# Antibody replacements against a BlaI/MecI/CopY family regulator

The target is a BlaI/MecI/CopY family transcriptional regulator from Streptomycetaceae.

Target sequence: MPSGLATRRRRPGTPGAEVLALLRSTRRALTARELLRSLGDDLAHSTVATVLSRMHDKGVLTRTKQGRSYAYAPVRTPRA

Starting antibody Fv, numbered sequentially along each chain: VH: QVQLQQSAAELARPGASVKMSCKASGYTFTSHSIHWVKQRPGQGLEWIGYIYPGEGRTEYNQNFKDKTTLTADKSSSTAYMQLNSLTSEDSAVYYCARSQRHRGWDYWGQGTLVTVSA VL: DIVLTQSPASLAVSLGQRATISCRASESINVILGGDFNWFQQTPGQPPKLLIYGVSNLASGVPARFSGSGSGTDFSLNIHPMEEDDTAMYFCQQAQLGLYTFGGGTKLEIK

Computed backbone of the complex, before any changes:
């Protein structure tokens, strides 16, 4: 039994986990700038951009060009 | 030993501008946003906006966007707020506060009193 | 903007009893993802002091008689037992999409 569940919900512990959770909670692709507005006022844009780029390179995210930046969304993987 | 030291009280006339400072010490200035808050006498708190000094990134409450300009000088670890086109409604104490990601605003300056009188 | 409505506006509590301050948001606050909710104490002539961050976490140096709870649109601050030093104004604060608002404040005093 999952008796070890926290008594309250916790925020994801890393920027990457937060990014993925935000992208999964919305129905559209988001840019690094849009994600930054939701992640907090103390996080560098470059940190978010690096996380997004790495997750894209690992096949976790897709991206589309929007002007001079990319918008990211989770990869929708069929069941194997 | 985190400290935010704000500049001295300002006395100004309607239509003028004032620029106040918030000097930070005891932490890495570029890694934390500085928020600004207005409090009129006997009244609540109004969020004005923040600056993230590491990138010069700002965000404003829409009600203050045309009233205020937030800047920061990394070399002196000082954030600034300029108030423009002063009216009596701008008479208040103005606070700066440091945010810590997901841990609220843990340190506040002592406040700068602005008095606008005709 | 998300409006925070605090109640009551003023509250008097006997020493040793429980004080409860409510804060209601006009829209749901996702305190796990993308949003935040905090409580501040302010004594006259002083800047606000952080009491609670992330709904229920005590800030450094804040005694355990303070506690926070809530989710969605309904949040509360509890003080038990009430002590003389707790006479102050109390403000809730939310953040959503990098935008902040405060509740109107609750004056708490000893009965």
């Amino acid at each position: 039994m999952p008796s070890g569940l926290a008594t309250r919900r916790r925020r994801p512990g890393t920027p990457g986990a937060e990014v993925l959770a935000l992208l999964r909670s919305t129905r559209r692709a988001l840019t690094a700038r849009e994600l930054l507005r939701s992640l907090g006022d103390d996080l560098a844009h470059s940190t978010v951009a690096t996380v997004l780029s790495r997750m894209h390179d690992k096949g976790v995210l897709t991206r589309t060009k929007q002007g001079r930046s990319y918008a990211y969304a989770p990869v929708r993987t069929p069941r194997a | 030993q985190v400290q935010l030291q704000q500049s001295a009280a300002e006395l100004a006339r309607p239509g003028a501008s004032v620029k106040m400072s918030c000097k930070a010490s005891g932490y890495t200035f570029t890694s934390h946003s500085i928020h600004w808050v207005k409090q009129r006498p006997g009244q609540g708190l109004e969020w004005i906006g923040y600056i993230y000094p590491g990138e010069g990134r700002t965000e404003y409450n829409q009600n203050f966007k045309d009233k205020t300009t937030l800047t920061a000088d990394k070399s002196s670890s000082t954030a600034y707020m300029q108030l423009n086109s002063l009216t009596s409604e701008d008479s208040a104490v103005y606070y700066c506060a440091r945010s810590q990601r997901h841990r609220g605003w843990d340190y506040w300056g002592q406040g700068t009193l602005v008095t606008v009188s005709a | 903007d998300i409006v925070l409505t605090q109640s009551p506006a003023s509250l008097a509590v006997s020493l040793g009893q429980r004080a409860t301050i409510s804060c209601r948001a006009s829209e749901s606050i996702n305190v796990i993802l993308g949003g935040d909710f905090n409580w501040f104490q302010q004594t006259p002539g002083q800047p606000p002091k952080l009491l609670i961050y992330g709904v229920s976490n005590l800030a450094s140096g804040v005694p355990a008689r303070f506690s926070g709870s809530g989710s969605g649109t309904d949040f509360s601050l509890n003080i038990h037992p009430m002590e003389e030093d707790d006479t102050a104004m109390y403000f809730c604060q939310q953040a959503q999409l990098g935008l902040y608002t405060f509740g109107g404040g609750t004056k708490l005093e000893i009965k």

All structures and binding outcomes here are computed predictions, and none comes from an experiment.

## VL L97F

How does VL L97F affect complex formation?

Prediction: It leaves it essentially unaffected. In CDR-L3, leucine only grazes target R37 and S38, and phenylalanine does no more, so the larger ring seems to find no useful surface. The starting sequence remains the working design.

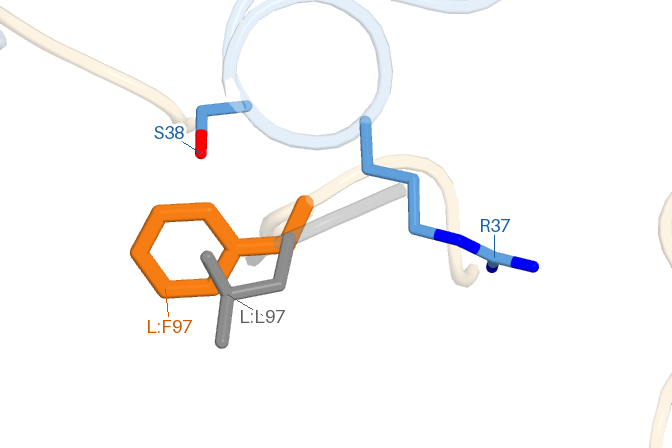
VL L97F beside target R37 and S38, with the old side chain gray, the new one orange and target residues blue. The close-ups each come from a single predicted structure, whose polar contacts are dashed; some don't hold up in repeat predictions, and the text doesn't count them.

## VH H102W, VL L33F and VL N57Y

Is binding lower or higher after VH H102W, VL L33F and VL N57Y?

Prediction: Much lower. VH H102 in CDR-H3 hydrogen-bonds to target E18, VL L33 in CDR-L1 packs against target L22, and VL N57 has no lasting contact. The mutant cannot be placed reliably on the target and is dropped. The larger rings may crowd the interface, but none can be singled out.

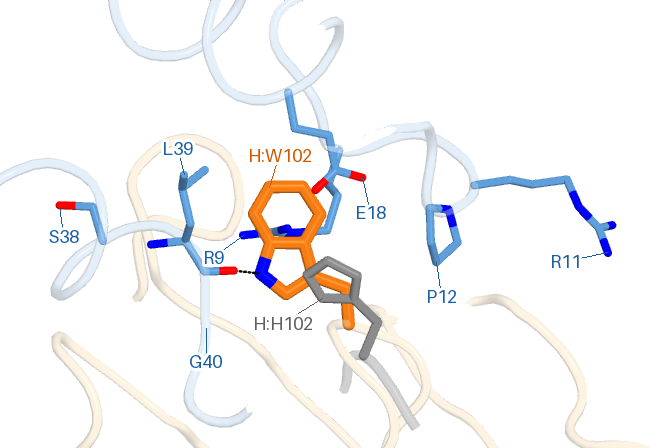
VH H102W with target residues including P12 and E18.

## VH S33V, VL G35N and VL L97V

Does the mutant with VH S33V, VL G35N and VL L97V hold the target more tightly?

Prediction: Seemingly not; its grip loosens greatly, and no dependable bound structure emerges. VH S33 in CDR-H1 hydrogen-bonds to the backbone of target D41, whereas the two VL positions make little or no contact. Losing the serine hydroxyl is a plausible cause, though not an isolated one. The mutant is discarded.

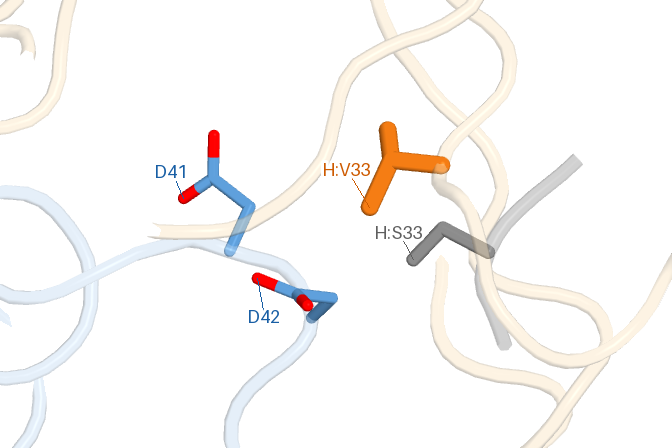
VH S33V beside target D41 and D42.

## VL G34H

Does VL G34H improve binding?

Prediction: No, it is roughly neutral. The CDR-L1 glycine has no stable partner, and histidine just brushes R10 in a target loop. VL I32 also gains packing against target L22, but the working design stays as it is.

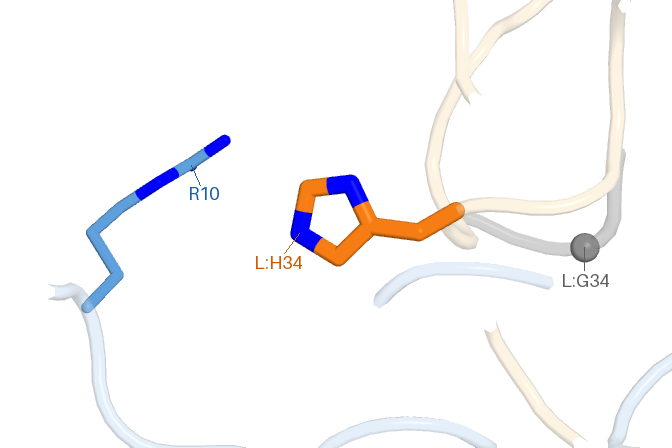
VL G34H near target R10, with the old binder overlaid on the new pose.

## VH E55R

What does VH E55R do to complex formation?

Prediction: Very little. The CDR-H2 glutamate lies against target A44 and H45 and hydrogen-bonds to the latter's backbone. Arginine instead bonds to the backbone of target D42 and lies along D42 to A44. The binder shifts, and VH R57 gains a salt bridge to target D41 while VH R101 leaves target L43. Gains and losses appear to cancel, and glutamate stays.

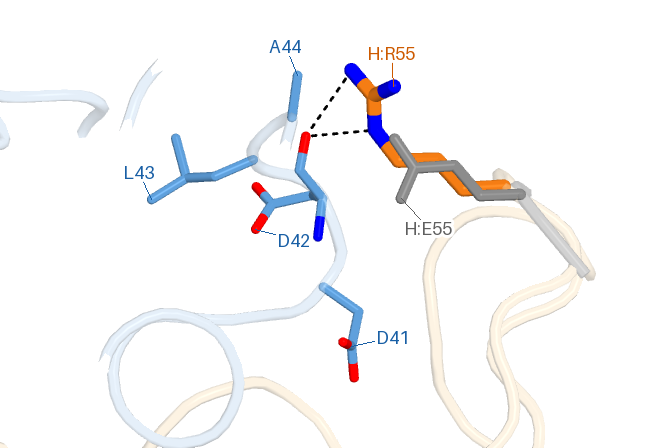
VH E55R beside target D41 to A44, with the old binder overlaid on the new pose.

## VH Y50N, VL L33I and VL G34H

Do VH Y50N, VL L33I and VL G34H lower or raise binding?

Prediction: They raise it. In CDR-H2, tyrosine rests against target D41, while asparagine hydrogen-bonds to it, a natural role for an amide beside a carboxylate. VL I33 packs against target E18 and L39, with VL I32 taking over the contact with target L22. VL H34 now meets target P12.

VL G34H was neutral alone, so the gain probably needs at least one of the other replacements. All three enter the working design.

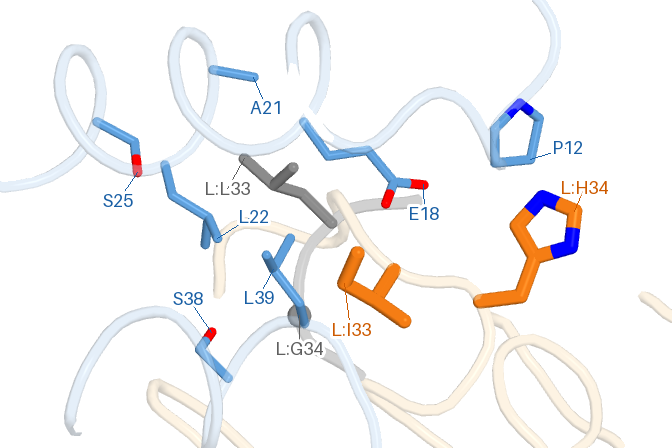
VL L33I and VL G34H with target residues including P12, E18, L22 and L39.

## VL L99D

Does the VL L99D mutant grip the target more tightly?

Prediction: Seemingly not; its grip loosens. The CDR-L3 leucine packs against target R37, and aspartate trades this for a salt bridge. The ion pair may not repay the lost packing and the cost of stripping water from the charges. Leucine is retained.

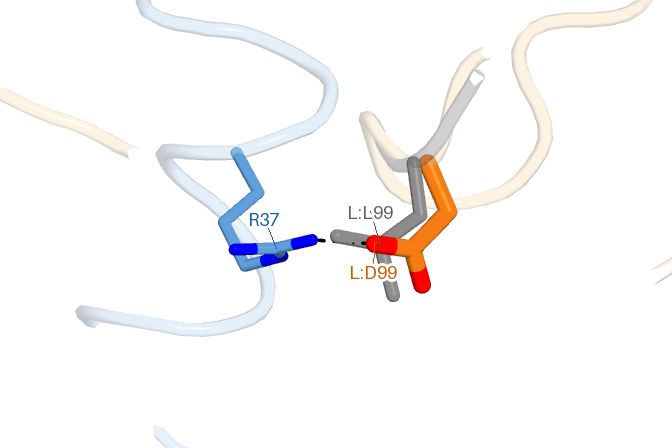
VL L99D beside target R37.

## VH S33T, VH Q100R and VH R101L

Do VH S33T, VH Q100R and VH R101L improve binding?

Prediction: No, they make it far worse, leaving no trustworthy model of the complex. VH R101 in CDR-H3 forms a salt bridge with target E18, hydrogen-bonds to the backbone of target L39 and packs against target L43. Leucine can supply neither polar interaction. However, threonine also adds bulk beside target D41, and arginine replaces a glutamine that skims target D42, so the cause is unresolved. None is kept.

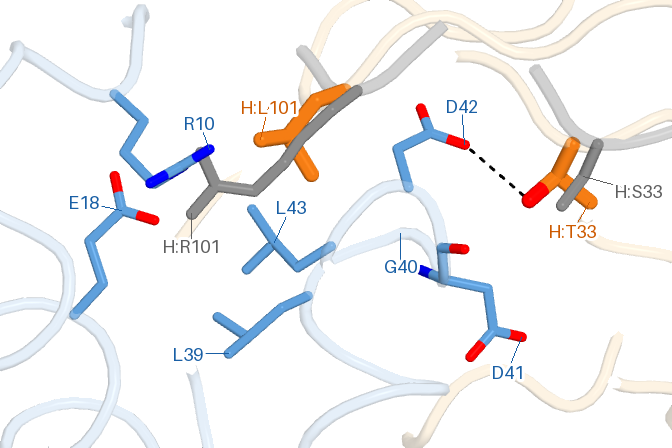
VH R101L and VH S33T with target residues including E18, D41 and L43.

## VH S31Y, VH R101I and VL I32R

How does complex formation respond to VH S31Y, VH R101I and VL I32R?

Prediction: It is strongly disfavoured, with no credible bound arrangement. VH S31 only grazes target D42, but isoleucine removes the charge that VH R101 offers target E18. VL I32R also puts a charge where isoleucine covers nonpolar target A21 and L22. Both mutants lacking VH R101 fare badly, which suggests that it matters without proving it. The working design is unchanged.

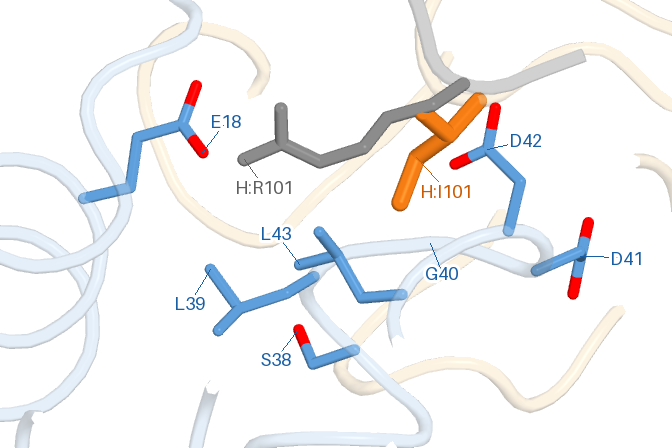
VH R101I overlaid on the earlier design's pose, with target residues including E18, L39 and L43.

## VH E59F

Is binding lower or higher with VH E59F?

Prediction: Higher. The CDR-H2 glutamate forms salt bridges with target R33 and R37. Phenylalanine gives these up and packs against both arginines and target L36 on the same helix. Arginine has a long hydrocarbon stem and a flat charged tip, so this patch may suit a ring better than an opposite charge. The replacement joins the working design.

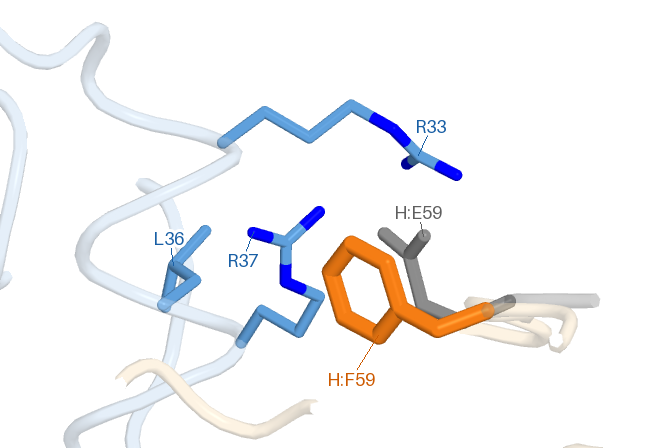
VH E59F among target R33, L36 and R37.

## VH S99N

Does the VH S99N mutant hold on more tightly?

Prediction: Seemingly not; its grip stays similar. At this CDR-H3 position, serine and asparagine both hydrogen-bond to target D41. Nearby, VH S33 exchanges packing for a backbone hydrogen bond to the same aspartate. The rearrangement brings no clear benefit and is not adopted.

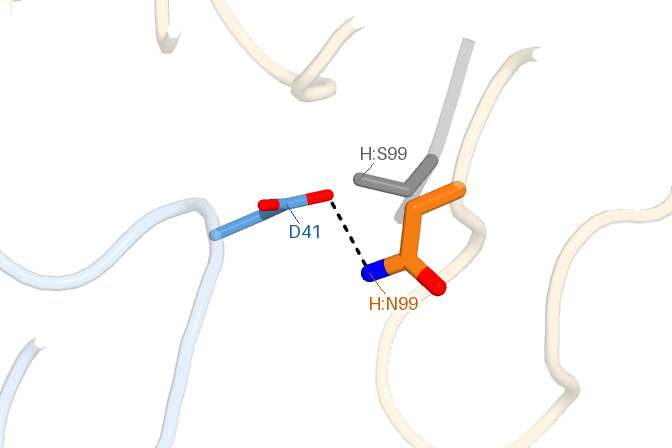
VH S99N beside target D41.

## VH Q100Y

Does VH Q100Y improve binding?

Prediction: No, it makes it worse. The CDR-H3 glutamine makes only glancing contact with target D41, while tyrosine hydrogen-bonds to target D42. The binder shifts, however, and VH Y52 loses its packing on target D42, as does VH H102 on target P12. Accommodating the ring may cost more than the new contacts return, so glutamine stays.

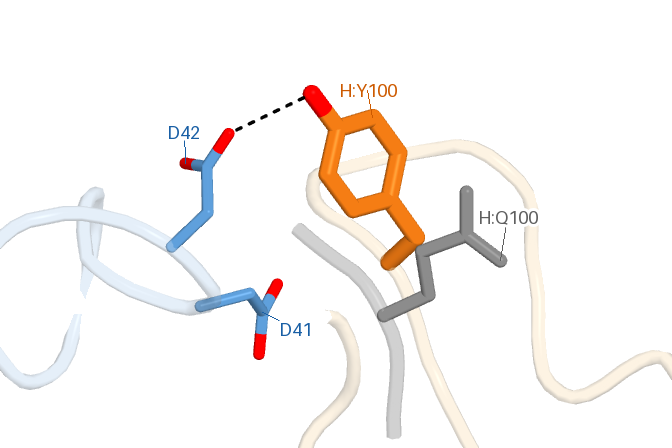
VH Q100Y beside target D41 and D42.

## VL L99R

What is the effect of VL L99R on complex formation?

Prediction: It is disfavoured. Arginine packs against target R37 as leucine does, but brings a second positive charge close to it, and repulsion is a likely penalty. With aspartate also worse as a single replacement, uncharged packing seems preferable here. Leucine remains.

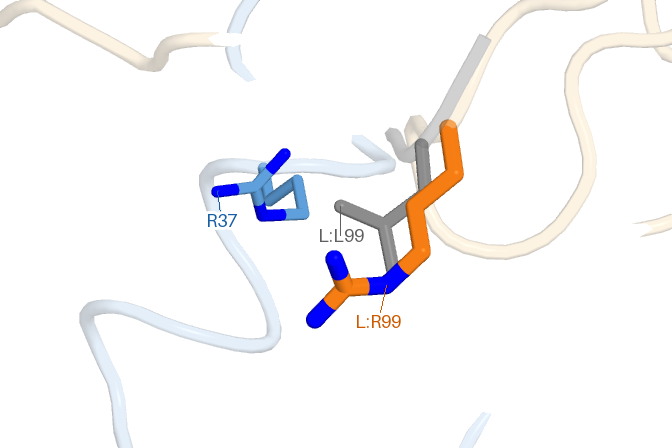
VL L99R beside target R37.

## VH S99G

Is binding lower or higher after VH S99G?

Prediction: Higher. Glycine gives up the serine's hydrogen bond and scarcely reaches target D41. In exchange, VH H35 packs against that aspartate and VH R57 against target G40. Since asparagine keeps the bond without benefit, extra room or backbone freedom may be worth more here than another donor. Glycine enters the working design.

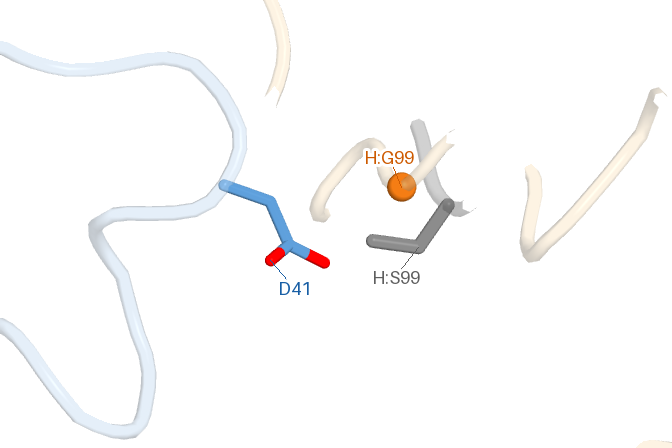
VH S99G beside target D41.

## VH R57H

Does the VH R57H mutant hold the target more tightly?

Prediction: Seemingly not; its grip weakens. The CDR-H2 arginine packs against target L36 and G40 and hydrogen-bonds to the backbone of target G40 and L43. Histidine touches target L36 and H45 but makes neither bond, probably for lack of reach. The binder shifts, and VH R101 loses its salt bridge to target D42. Arginine is kept.

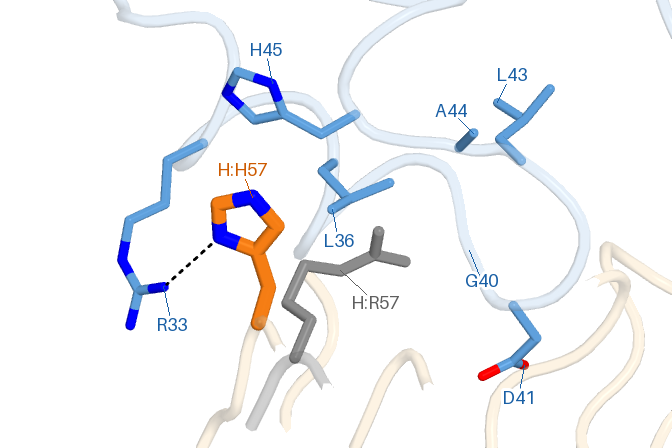
VH R57H with target residues including L36, G40, L43 and H45.

## VL L97F with VH G99 in place

Does VL L97F improve binding in the current working design?

Prediction: No, it is roughly neutral. Leucine now packs against target T26, and its backbone hydrogen-bonds to target R37. Phenylalanine keeps the packing and reaches target L22, but loses that bond. Contacts elsewhere also come and go, and leucine stays.

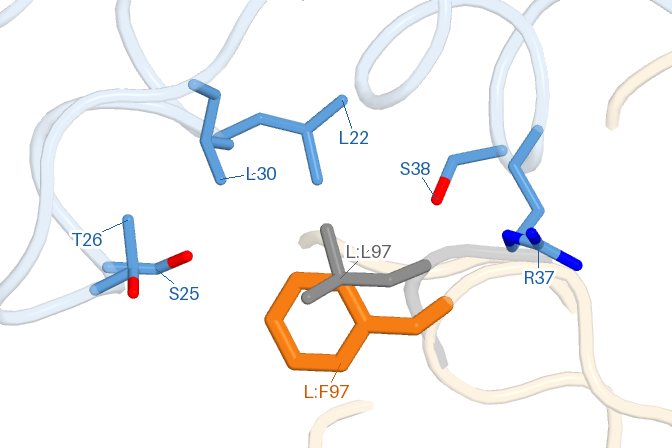
VL L97F with target residues including L22, T26 and R37.

## VH Y52F, VL L97F and VL L99D

How do VH Y52F, VL L97F and VL L99D together affect complex formation?

Prediction: They leave it about the same. VH F52 in CDR-H2 packs against target D41 and D42 just as tyrosine does, hinting that the hydroxyl is dispensable. VL F97 keeps contact with target T26, and VL D99 replaces packing on target R37 with a salt bridge. VL L99D was unfavourable alone in an earlier design, so its companions or the changed background may offset it. None is carried forward.

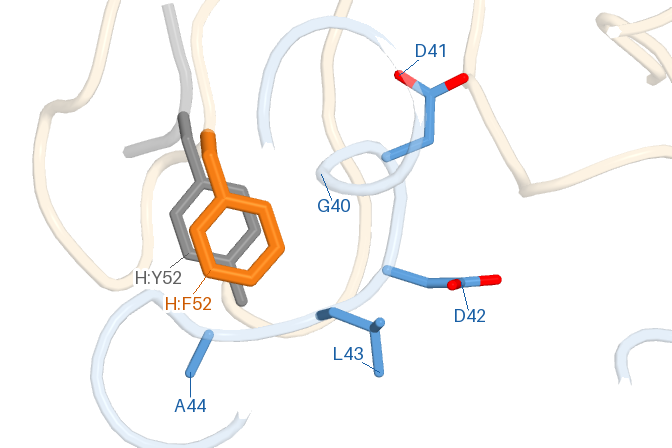
VH Y52F beside target G40 to A44.

## VH S33P, VH Y52L and VH R57Y

Is binding lower or higher after VH S33P, VH Y52L and VH R57Y?

Prediction: Much lower. VH S33 hydrogen-bonds to target D41 through both side chain and backbone, whereas proline has no hydroxyl or backbone NH and only packs. VH L52 leaves target D41 and D42 for L36 and G40. VH Y57 touches target L36 and H45 without arginine's bonds to the target backbone. The binder shifts, and VH H35 loses target D41 too. Damage around that aspartate is a likely cause, though no single replacement can be blamed, and the mutant is dropped.

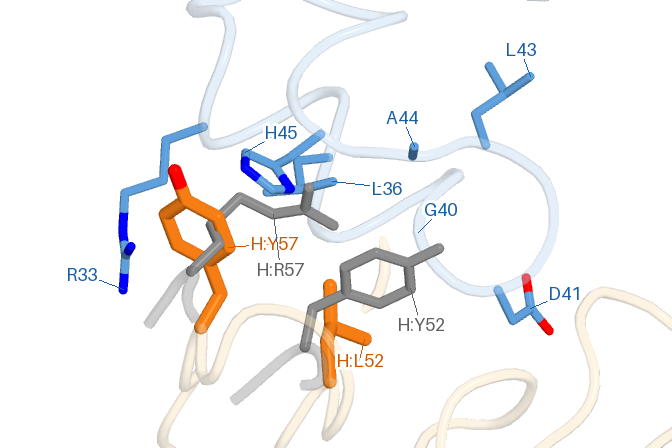
VH R57Y and VH Y52L with target residues including L36, G40, D41 and H45.

## What the predictions favour for this target

The best design carries VH Y50N, E59F and S99G with VL L33I and G34H. It is predicted to bind far better than the starting antibody, with a confidently modelled interface.

Final sequence: VH: QVQLQQSAAELARPGASVKMSCKASGYTFTSHSIHWVKQRPGQGLEWIGNIYPGEGRTFYNQNFKDKTTLTADKSSSTAYMQLNSLTSEDSAVYYCARGQRHRGWDYWGQGTLVTVSA VL: DIVLTQSPASLAVSLGQRATISCRASESINVIIHGDFNWFQQTPGQPPKLLIYGVSNLASGVPARFSGSGSGTDFSLNIHPMEEDDTAMYFCQQAQLGLYTFGGGTKLEIK

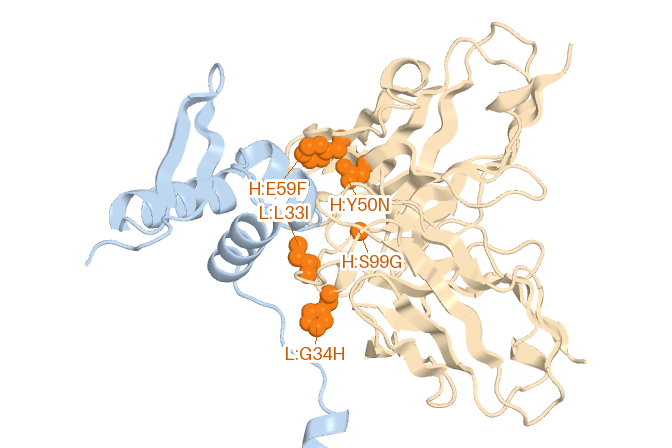
The final complex, with the target pale blue, the binder pale orange and side chains that differ from the start as orange spheres.

The predictions favour a close polar fit around target D41. VH S33, VH H35, VL Y100 and the backbone of VH Q100 hydrogen-bond to it, an aromatic ring at VH 52 packs alongside, and glycine does best of the residues tried at VH 99. VH R57 supplies long reach to the backbone of target G40 and L43. VH R101 pairs with target E18 and D42, and VH H102 also bonds to E18, although neither is tested alone.

On the target's helices, the predictions favour hydrophobic packing: VH F59 against R33, L36 and R37, VL L99 against R37, VL I32 against A21 and L22, and VL I33 against S38 and L39.

They argue against a charge at VL 99, a bulky ring at VH 100, histidine at VH 57, and combinations that remove VH S33 or VH R101. A new salt bridge or hydrogen bond does not by itself improve predicted binding, particularly when it displaces existing packing.